Designing a minibinder against an OB-fold protein

The target is an OB-fold domain-containing protein from Halopseudomonas xinjiangensis.

Target sequence: MPIRPDAEYQEHLKQGQFKLQRSRASGGYLFYPRVLEPATGNTDLEWTDASGLGTIYSVTIIRPKPPAEPYNVALVELDEGPRMMTRIDGIPVDQIRIGTRVKVLITSNEDQHFVVFEPIDNKVQKTP

Starting binder sequence: GDDDEEGIEIKIYVEDGIIYIRIRYEDDDDPVEAIIQFRGDDPHISLFEILLFILIFLFALRNQ

In silico complex, binder last:
Amino acid sequence: MPIRPDAEYQEHLKQGQFKLQRSRASGGYLFYPRVLEPATGNTDLEWTDASGLGTIYSVTIIRPKPPAEPYNVALVELDEGPRMMTRIDGIPVDQIRIGTRVKVLITSNEDQHFVVFEPIDNKVQKTP
Amino acid sequence: GDDDEEGIEIKIYVEDGIIYIRIRYEDDDDPVEAIIQFRGDDPHISLFEILLFILIFLFALRNQ
């Protein structure tokens, strides 16, 4: 029985694993990590390998006053169903478009691992 | 005369079925801008687009 699901999520990310909780009662996938399914109070939640694939559902590009650089906040709809608030990397902000297929990238900052999403490489044929 | 323009400008336009909302907030010489993109024909947009719109509105106000 998980005691700290947020800590378990972090541990999976540290191991390079993107996982989502899935309710065995409903079969649905969940994000944000939790100890029980809200409607039933049961703990029949299991960590399941997630595809890491999704689609930009919506995006907001923010241009602050100089010298701050533009950034984005996006909602990515995972193929498994949940929507995640995240950041799109790997593309200039002016080129981010909703409907773009994206893949999770596990990254870290000093003392924490987290995910961002980048466009699925539509240049996958960029072989040598 | 030469005072800063202060105000919120909202422009909405559509291109290729995508709705763009541009929000500009000017409280001096350098505007803060946010551009939201969402599909105009997606019946499941409402809650999340509203949340993003609210976040941008709050962000623009906070950077005042």

All structures and binding outcomes here are computed predictions, not measurements.

Step 1. F38N+F48E replaced binder Phe38, which grazed target Ile98 from the third strand, and Phe48, a helix residue with no consistent target contact. Applied to the starting design, the pair yielded a looser predicted binder. The complex could no longer be modelled confidently. Exchanging two aromatic rings for polar groups may have unsettled the binder's fold, though neither edit was tested alone.

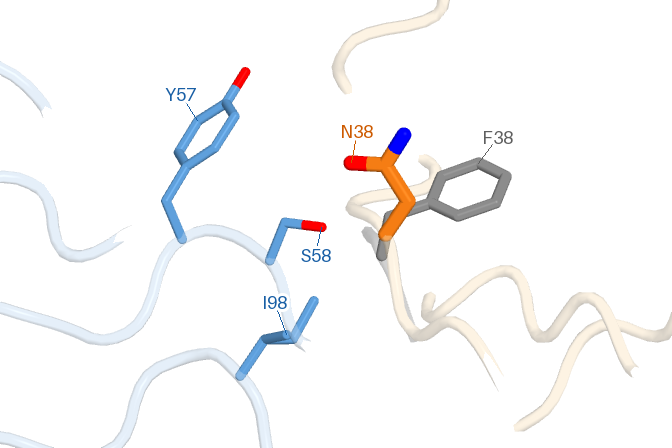
F38N beside target Tyr57, Ser58 and Ile98, with the old side chain in gray, the new one in orange and target residues in blue. Each close-up shows one of several predicted models, with close polar atoms joined by dashes; some don't hold up in repeat predictions, and the text doesn't count them.

Step 2. I45V shortened binder Ile45, a helix residue that lay against target Tyr57 and hydrogen-bonded to it through the backbone. Our calculations indicated that the edit was neutral toward complex formation. Valine lost the hydrogen bond but still met the ring, so a smaller hydrophobic group apparently sufficed. The starting design remained the current lead.

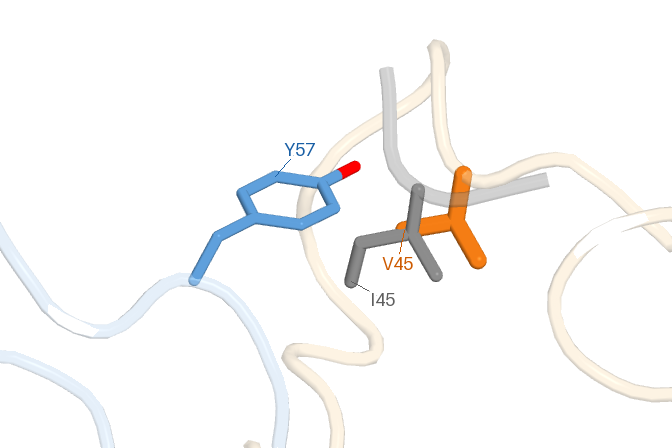
I45V beside target Tyr57.

Step 3. I45K+L52F changed the same neighbor of target Tyr57 along with binder Leu52, a helix residue with no lasting target contact. These helix edits left predicted binding as it was. Lys45 brought a positive charge near target Arg83, while Phe52 rested on target Met85. Repulsion and added packing may have cancelled, or both may have mattered little.

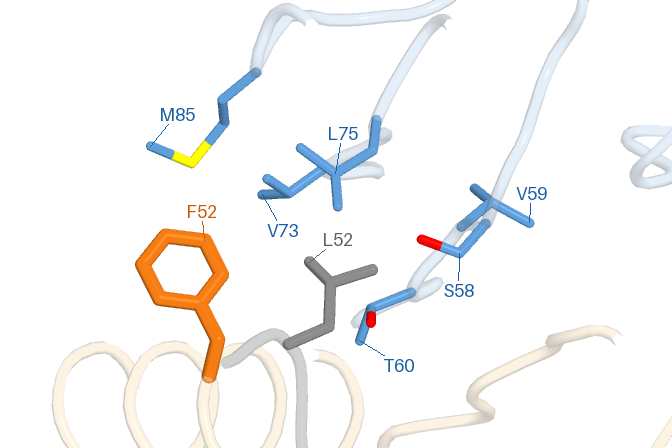
L52F among target Ser58, Thr60, Val73, Leu75 and Met85.

Step 4. D30G+F53A altered binder Asp30, a loop residue lying against target Lys65 and Pro66, and Phe53, a helix residue that made no regular target contact. The model suggested that the pair left affinity higher than before. Gly30 only brushed Lys65, whereas Ala53 settled against target Thr60. Removing the ring may have let the helix sit closer, but the glycine could also have helped. Both edits were carried forward into the current lead.

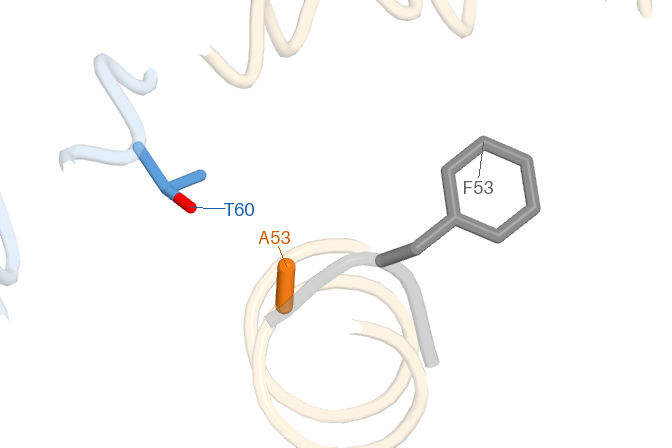
F53A beside target Thr60.

Step 5. Q64H replaced the binder's last residue, Gln64, which leaned on target Lys65. The edit yielded a binder predicted to be equivalent to the current lead. Histidine made only a glancing contact with the lysine, suggesting that this terminal packing contributed little.

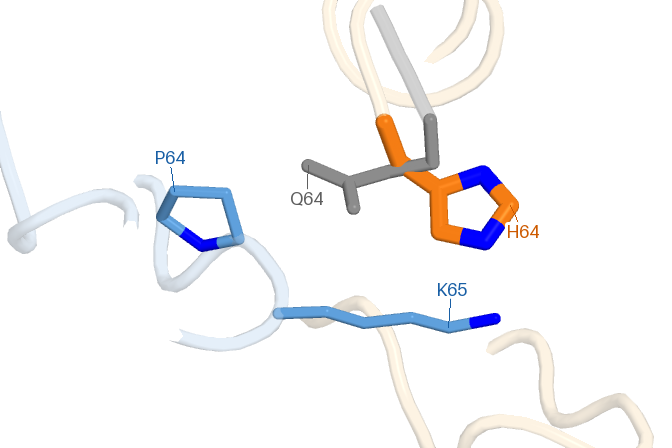
Q64H near target Pro64 and Lys65.

Step 6. A34Y enlarged binder Ala34, a third-strand residue in light contact with target Thr60, Ile61 and Ile62. Our calculations indicated that it disfavored complex formation. Tyrosine pressed against Thr60 and Ile62, but binder Leu52 lost target Met85 and binder Ile56 lost Ile62. The rigid ring probably took up space that the helix needed.

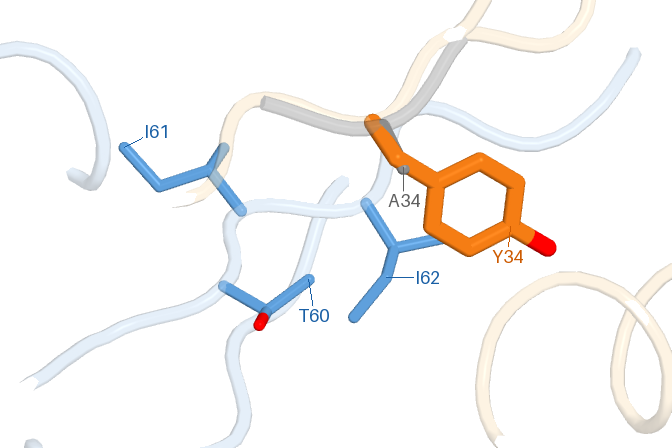
A34Y beside target Thr60, Ile61 and Ile62.

Step 7. D42F+F57L replaced binder Asp42, a loop residue hydrogen-bonded to target Tyr57, and binder Phe57, a helix residue without a stable target contact. This loop and helix combination weakened predicted binding. Phe42 held no contact, Leu57 only skimmed target Ile62, and binder Val32 came away from target Lys65. Losing the carboxylate's hydrogen bond was a plausible cause, though the edits were not separated.

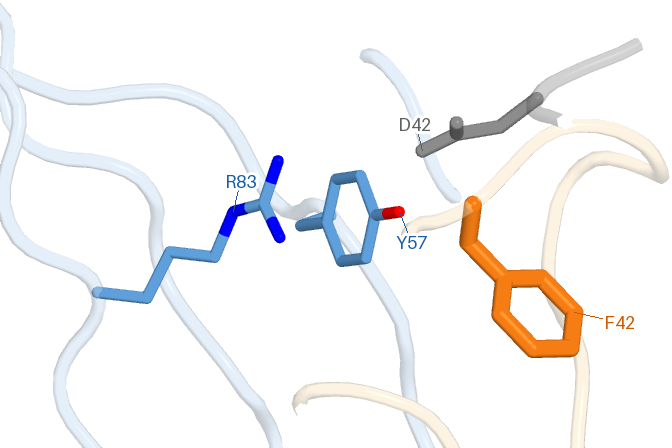
D42F near target Tyr57 and Arg83.

Step 8. V32P+E33I changed two third-strand binder residues: Val32 rested on target Lys65, and Glu33 shared a backbone hydrogen bond with target Arg63. The model suggested that the pair left affinity lower than before. Ile33 kept that bond and binder Phe57 reached target Ile62, but Pro32 merely grazed Arg63. Binder Asp27 lost its salt bridge to Lys65, and binder Ile56 left Ile62. Proline, with its constrained backbone, may have distorted the start of the strand.

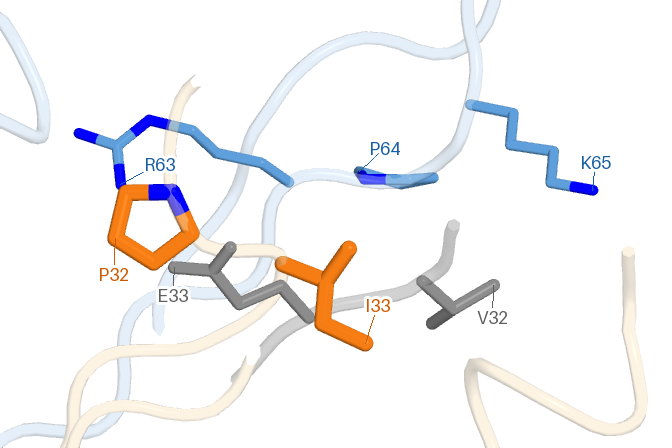
V32P+E33I beside target Arg63, Pro64 and Lys65.

Step 9. A60L enlarged binder Ala60, a helix residue at the fringe of target Ile62 and Tyr71. The edit yielded a binder expected to match the current lead. Leucine lay against Ile62, while binder Leu52 lost target Met85. One hydrophobic contact seemed to have been traded for another.

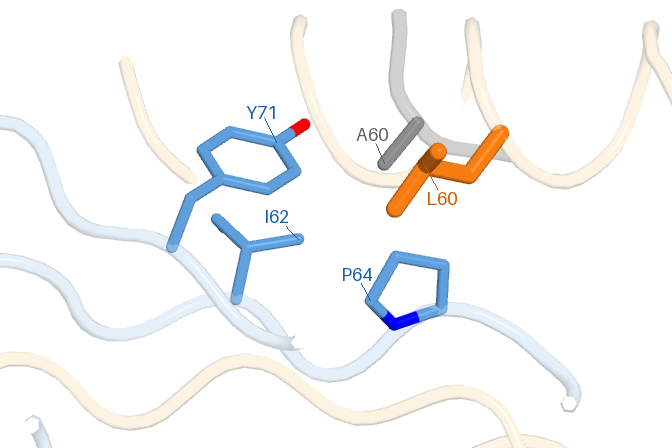
A60L near target Ile62, Pro64 and Tyr71.

Step 10. A34R+A53E replaced binder Ala34, lightly touching target Thr60, Ile61 and Ile62, and Ala53, seated on Thr60. Our calculations indicated that the pair strongly disfavored complex formation. No reliable arrangement of the two proteins emerged. Long charged side chains probably fitted poorly in this close, largely nonpolar space, although the blame could not be divided.

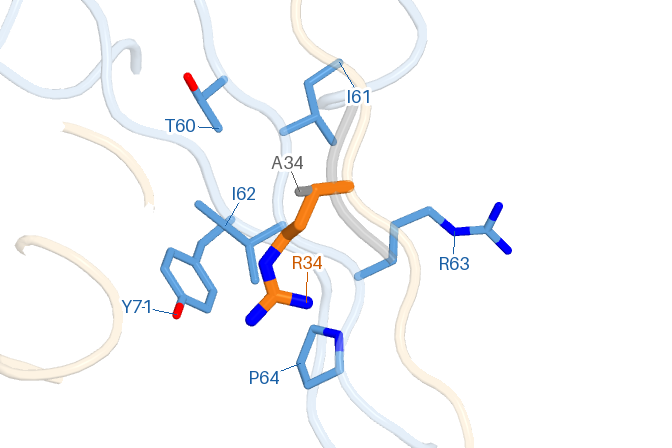
A34R near target Thr60, Ile61, Ile62 and Arg63.

Step 11. G30Q+V32Y changed binder Gly30, which brushed target Lys65, and Val32, which lay against it. These loop and strand edits weakened predicted binding. Gln30 contacted target Lys65 and Pro66, much as the original aspartate had, and Tyr32 shifted onto target Pro64. The contacts offered no clear explanation; lost loop flexibility or the bulkier ring could have been responsible.

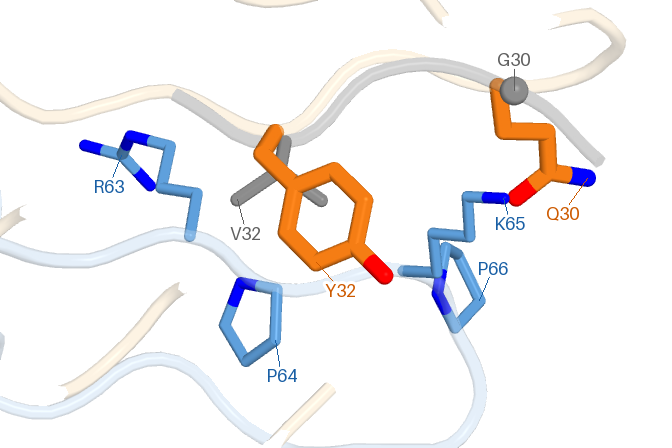
G30Q+V32Y beside target Arg63, Pro64, Lys65 and Pro66.

Step 12. F38P replaced binder Phe38, which made faint contacts with target Tyr57, Ser58 and Ile98. The model suggested that it left affinity where it was. Proline still grazed Ile98, while binder Ile18 reached target Arg97 and binder Glu49 reached Ser58. The ring at 38 thus seemed dispensable, casting some suspicion on F48E in step 1, although asparagine might behave differently from proline.

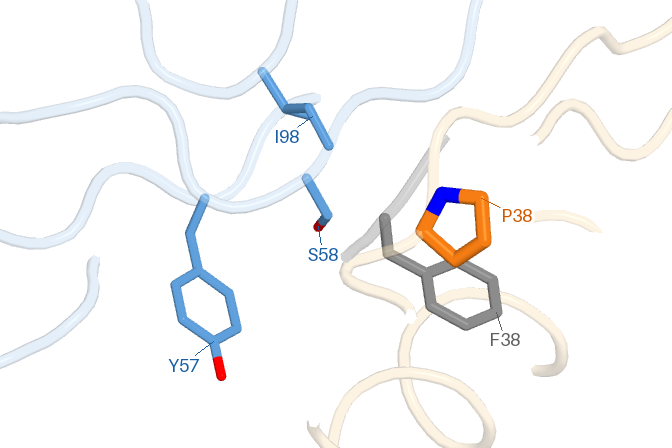
F38P near target Tyr57, Ser58 and Ile98.

Step 13. E33M+A34L altered binder Glu33, paired by its backbone with target Arg63, and Ala34, lightly touching target Thr60, Ile61 and Ile62. The pair yielded a predicted binder on a par with the current lead. Met33 kept the backbone bond, Leu34 nestled against Thr60 and Ile62, and binder Glu49 gained a hydrogen bond to target Ser58. Position 34 apparently had room for leucine, which is smaller and more pliable than tyrosine.

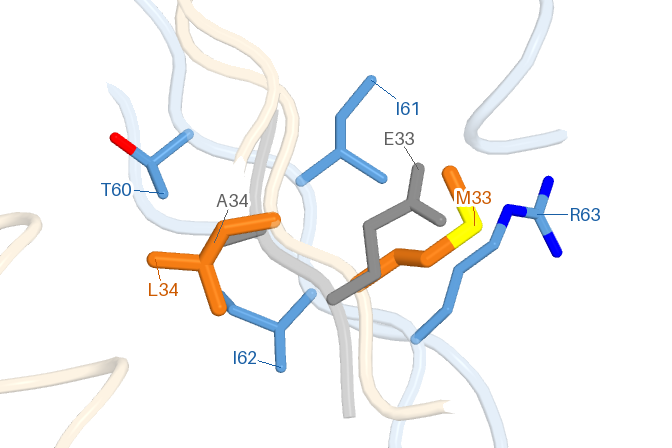
E33M+A34L beside target Thr60, Ile61, Ile62 and Arg63.

Step 14. I35E replaced binder Ile35, a third-strand residue whose backbone hydrogen-bonded to that of target Ile61. Our calculations indicated that it favored complex formation. The backbone bond persisted, and binder Glu49 gained packing and a hydrogen bond with target Ser58. A negative charge near target Arg63 plausibly helped, although Glu35 showed no salt bridge at this stage. The edit joined the current lead.

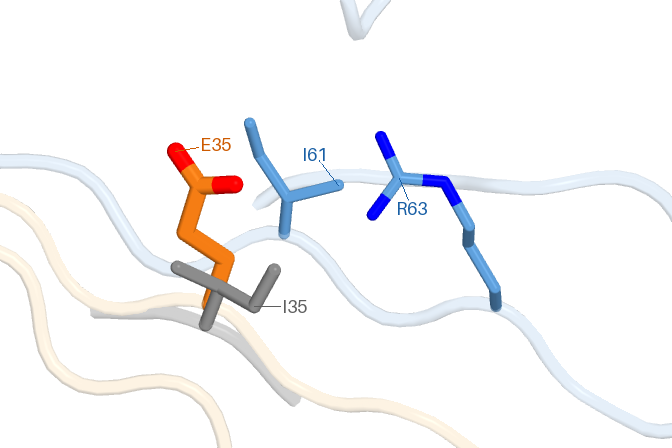
I35E beside target Ile61 and Arg63.

Step 15. I18V+I36F changed binder Ile18, which rested on target Ile98 from the second strand, and Ile36, which skimmed target Val59 and Thr60 from the third. These strand edits weakened predicted binding. Val18 hardly reached Ile98, though binder Gln37 now lay against it. Phe36 pressed on Thr60, while binder Ala53 lost that residue and binder Glu49 lost its packing on target Ser58. The ring may have pushed the helix away, and the shorter valine may have added to the cost.

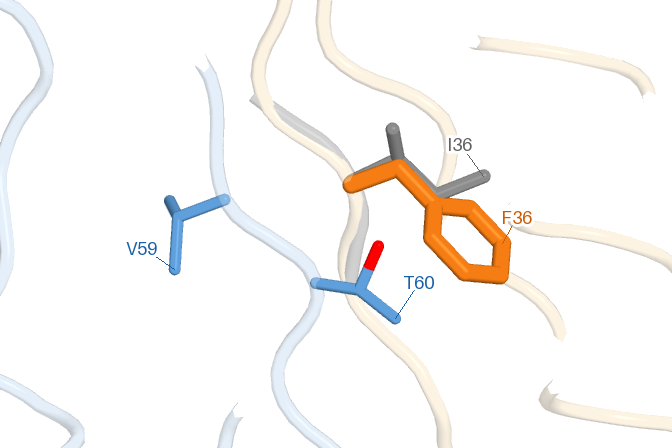
I36F beside target Val59 and Thr60.

Step 16. E33W+E35M replaced the two binder glutamates whose backbones paired with target Arg63 and Ile61, respectively. The model suggested that the edits left affinity lower than before. Both backbone bonds survived and Trp33 lay against Arg63, while binder Gln64 lost its packing on target Lys65. Removing both negative charges near the arginine was a likely cause, consistent with step 14, though tryptophan's bulk could also have hurt.

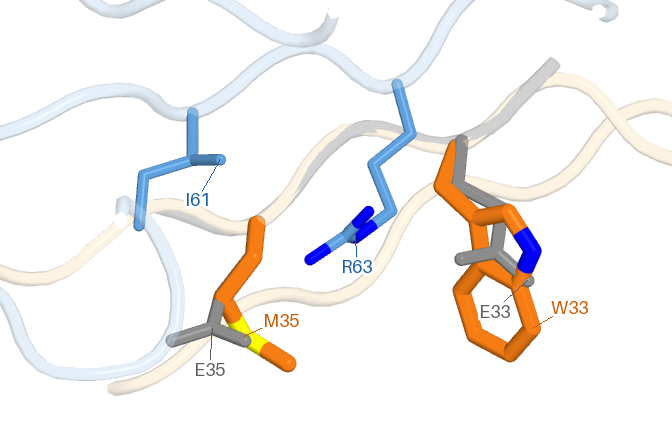
E33W+E35M beside target Ile61 and Arg63.

Step 17. I56L reshaped binder Ile56, a helix residue in contact with target Ile62, Tyr71 and Val73. The edit yielded a tighter predicted binder. Leucine kept Ile62 and Val73 but gave up Tyr71. Meanwhile, binder Glu33 and Glu35 both formed salt bridges with target Arg63, and Glu35 lay against target Ile61. Leucine suits helices better than the beta-branched isoleucine does, and its shape may have let the neighboring strand settle. The edit was carried forward into the current lead.

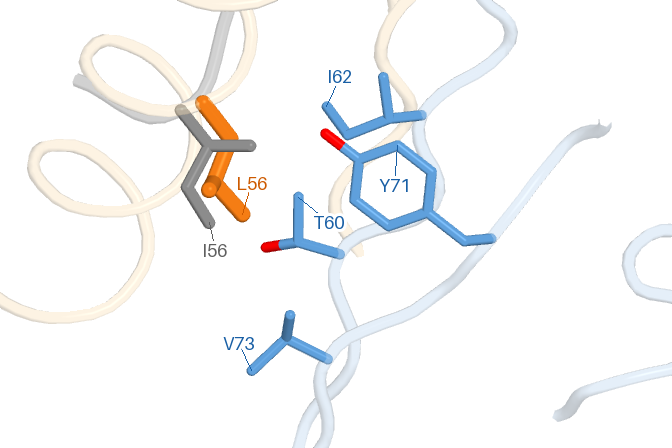
I56L among target Thr60, Ile62, Tyr71 and Val73.

Step 18. V32P, this time alone, replaced the binder valine resting on target Lys65. Our calculations indicated that it disfavored complex formation. Pro32 still touched Lys65, as did binder Pro31, and the helix gained contacts with target Leu75 and Met85. However, binder Asp27 lost its salt bridge to Lys65, binder Asp29 lost its contact there, and binder Glu35 came off target Ile61. The same salt bridge had broken in step 8, suggesting that proline misdirected the preceding acidic loop.

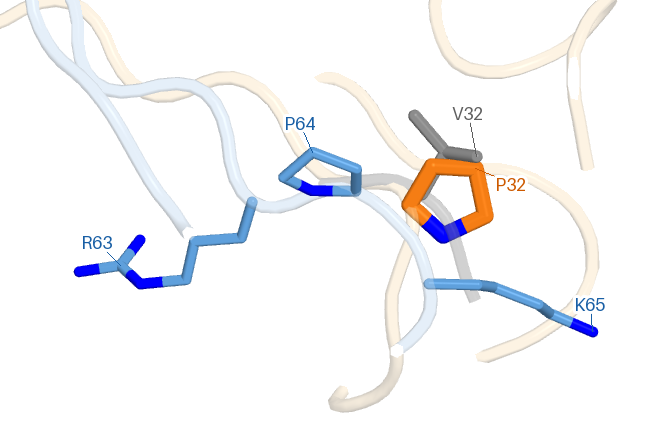
V32P beside target Arg63, Pro64 and Lys65.

Step 19. D42E lengthened binder Asp42, which lay against target Tyr57, hydrogen-bonded to it and formed a salt bridge with target Arg83. This loop edit left predicted binding as it was. Glu42 kept only the salt bridge, but binder Asp41 took up a hydrogen bond to Tyr57, and several packing contacts shifted. Retaining the charge, with a neighbor supplying the hydrogen bond, was apparently enough.

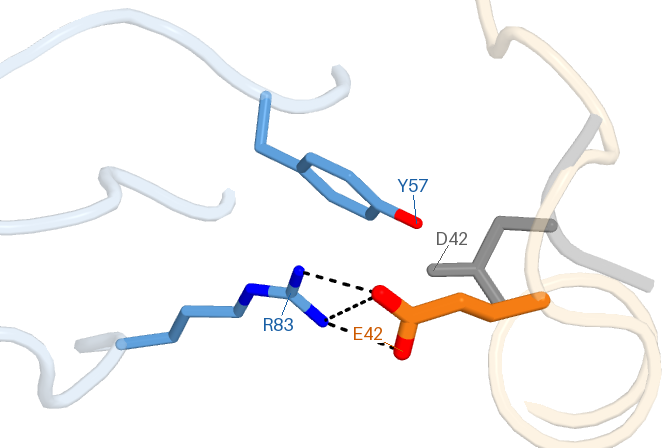
D42E beside target Tyr57 and Arg83.

The best design was the one from step 17, carrying D30G+F53A+I35E+I56L. It was predicted to bind far better than the starting design, and its interface was modelled with confidence.

Final binder sequence: GDDDEEGIEIKIYVEDGIIYIRIRYEDDDGPVEAEIQFRGDDPHISLFEILLAILLFLFALRNQ

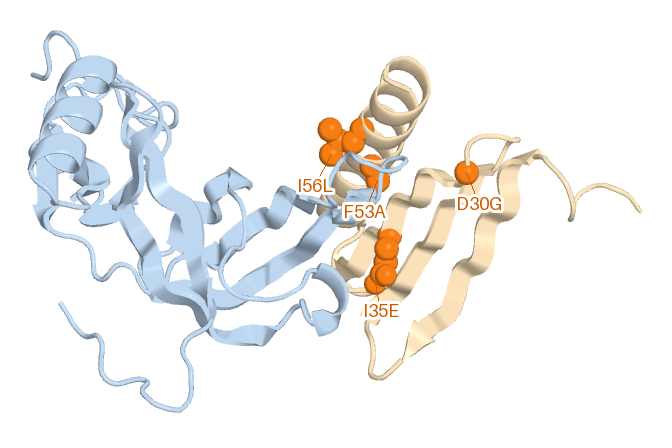
The final complex, with the target in pale blue, the binder in pale orange and side chains that differ from the start as orange spheres.

The predictions favored a binder that paired its strand with the target's, through backbone hydrogen bonds from binder positions 33, 35 and 37 to target Arg63, Ile61 and Val59. Binder Gln37 also bonded to the backbone of target Ile96 and Ile98, and binder Ile18 covered Ile98. Acidic side chains met the target's positive charges: Glu33 and Glu35 at Arg63, Asp27 at Lys65, and aspartate or glutamate at 42 beside Arg83.

Along the binder's helix, the favored design placed Ile45, Phe48 and Leu52 over target Tyr57, Leu75, Met85 and Val73, with Glu49 hydrogen-bonded to target Ser58 and Thr60. The model preferred leucine to isoleucine at 56, against target Ile62 and Val73. Alanine at 53, against Thr60, and glycine at 30 were favored as a pair.

The predictions argued against proline at binder position 32 and tyrosine at 34. Less certainly, because the edits came in pairs, they discouraged a ring at 36, charges at 34 and 53, polar residues at 38 and 48 together, and removing the acid at 42 or both acids at 33 and 35. Overall, they favored compact side chains around target Thr60, with negative charges at the edges of the interface.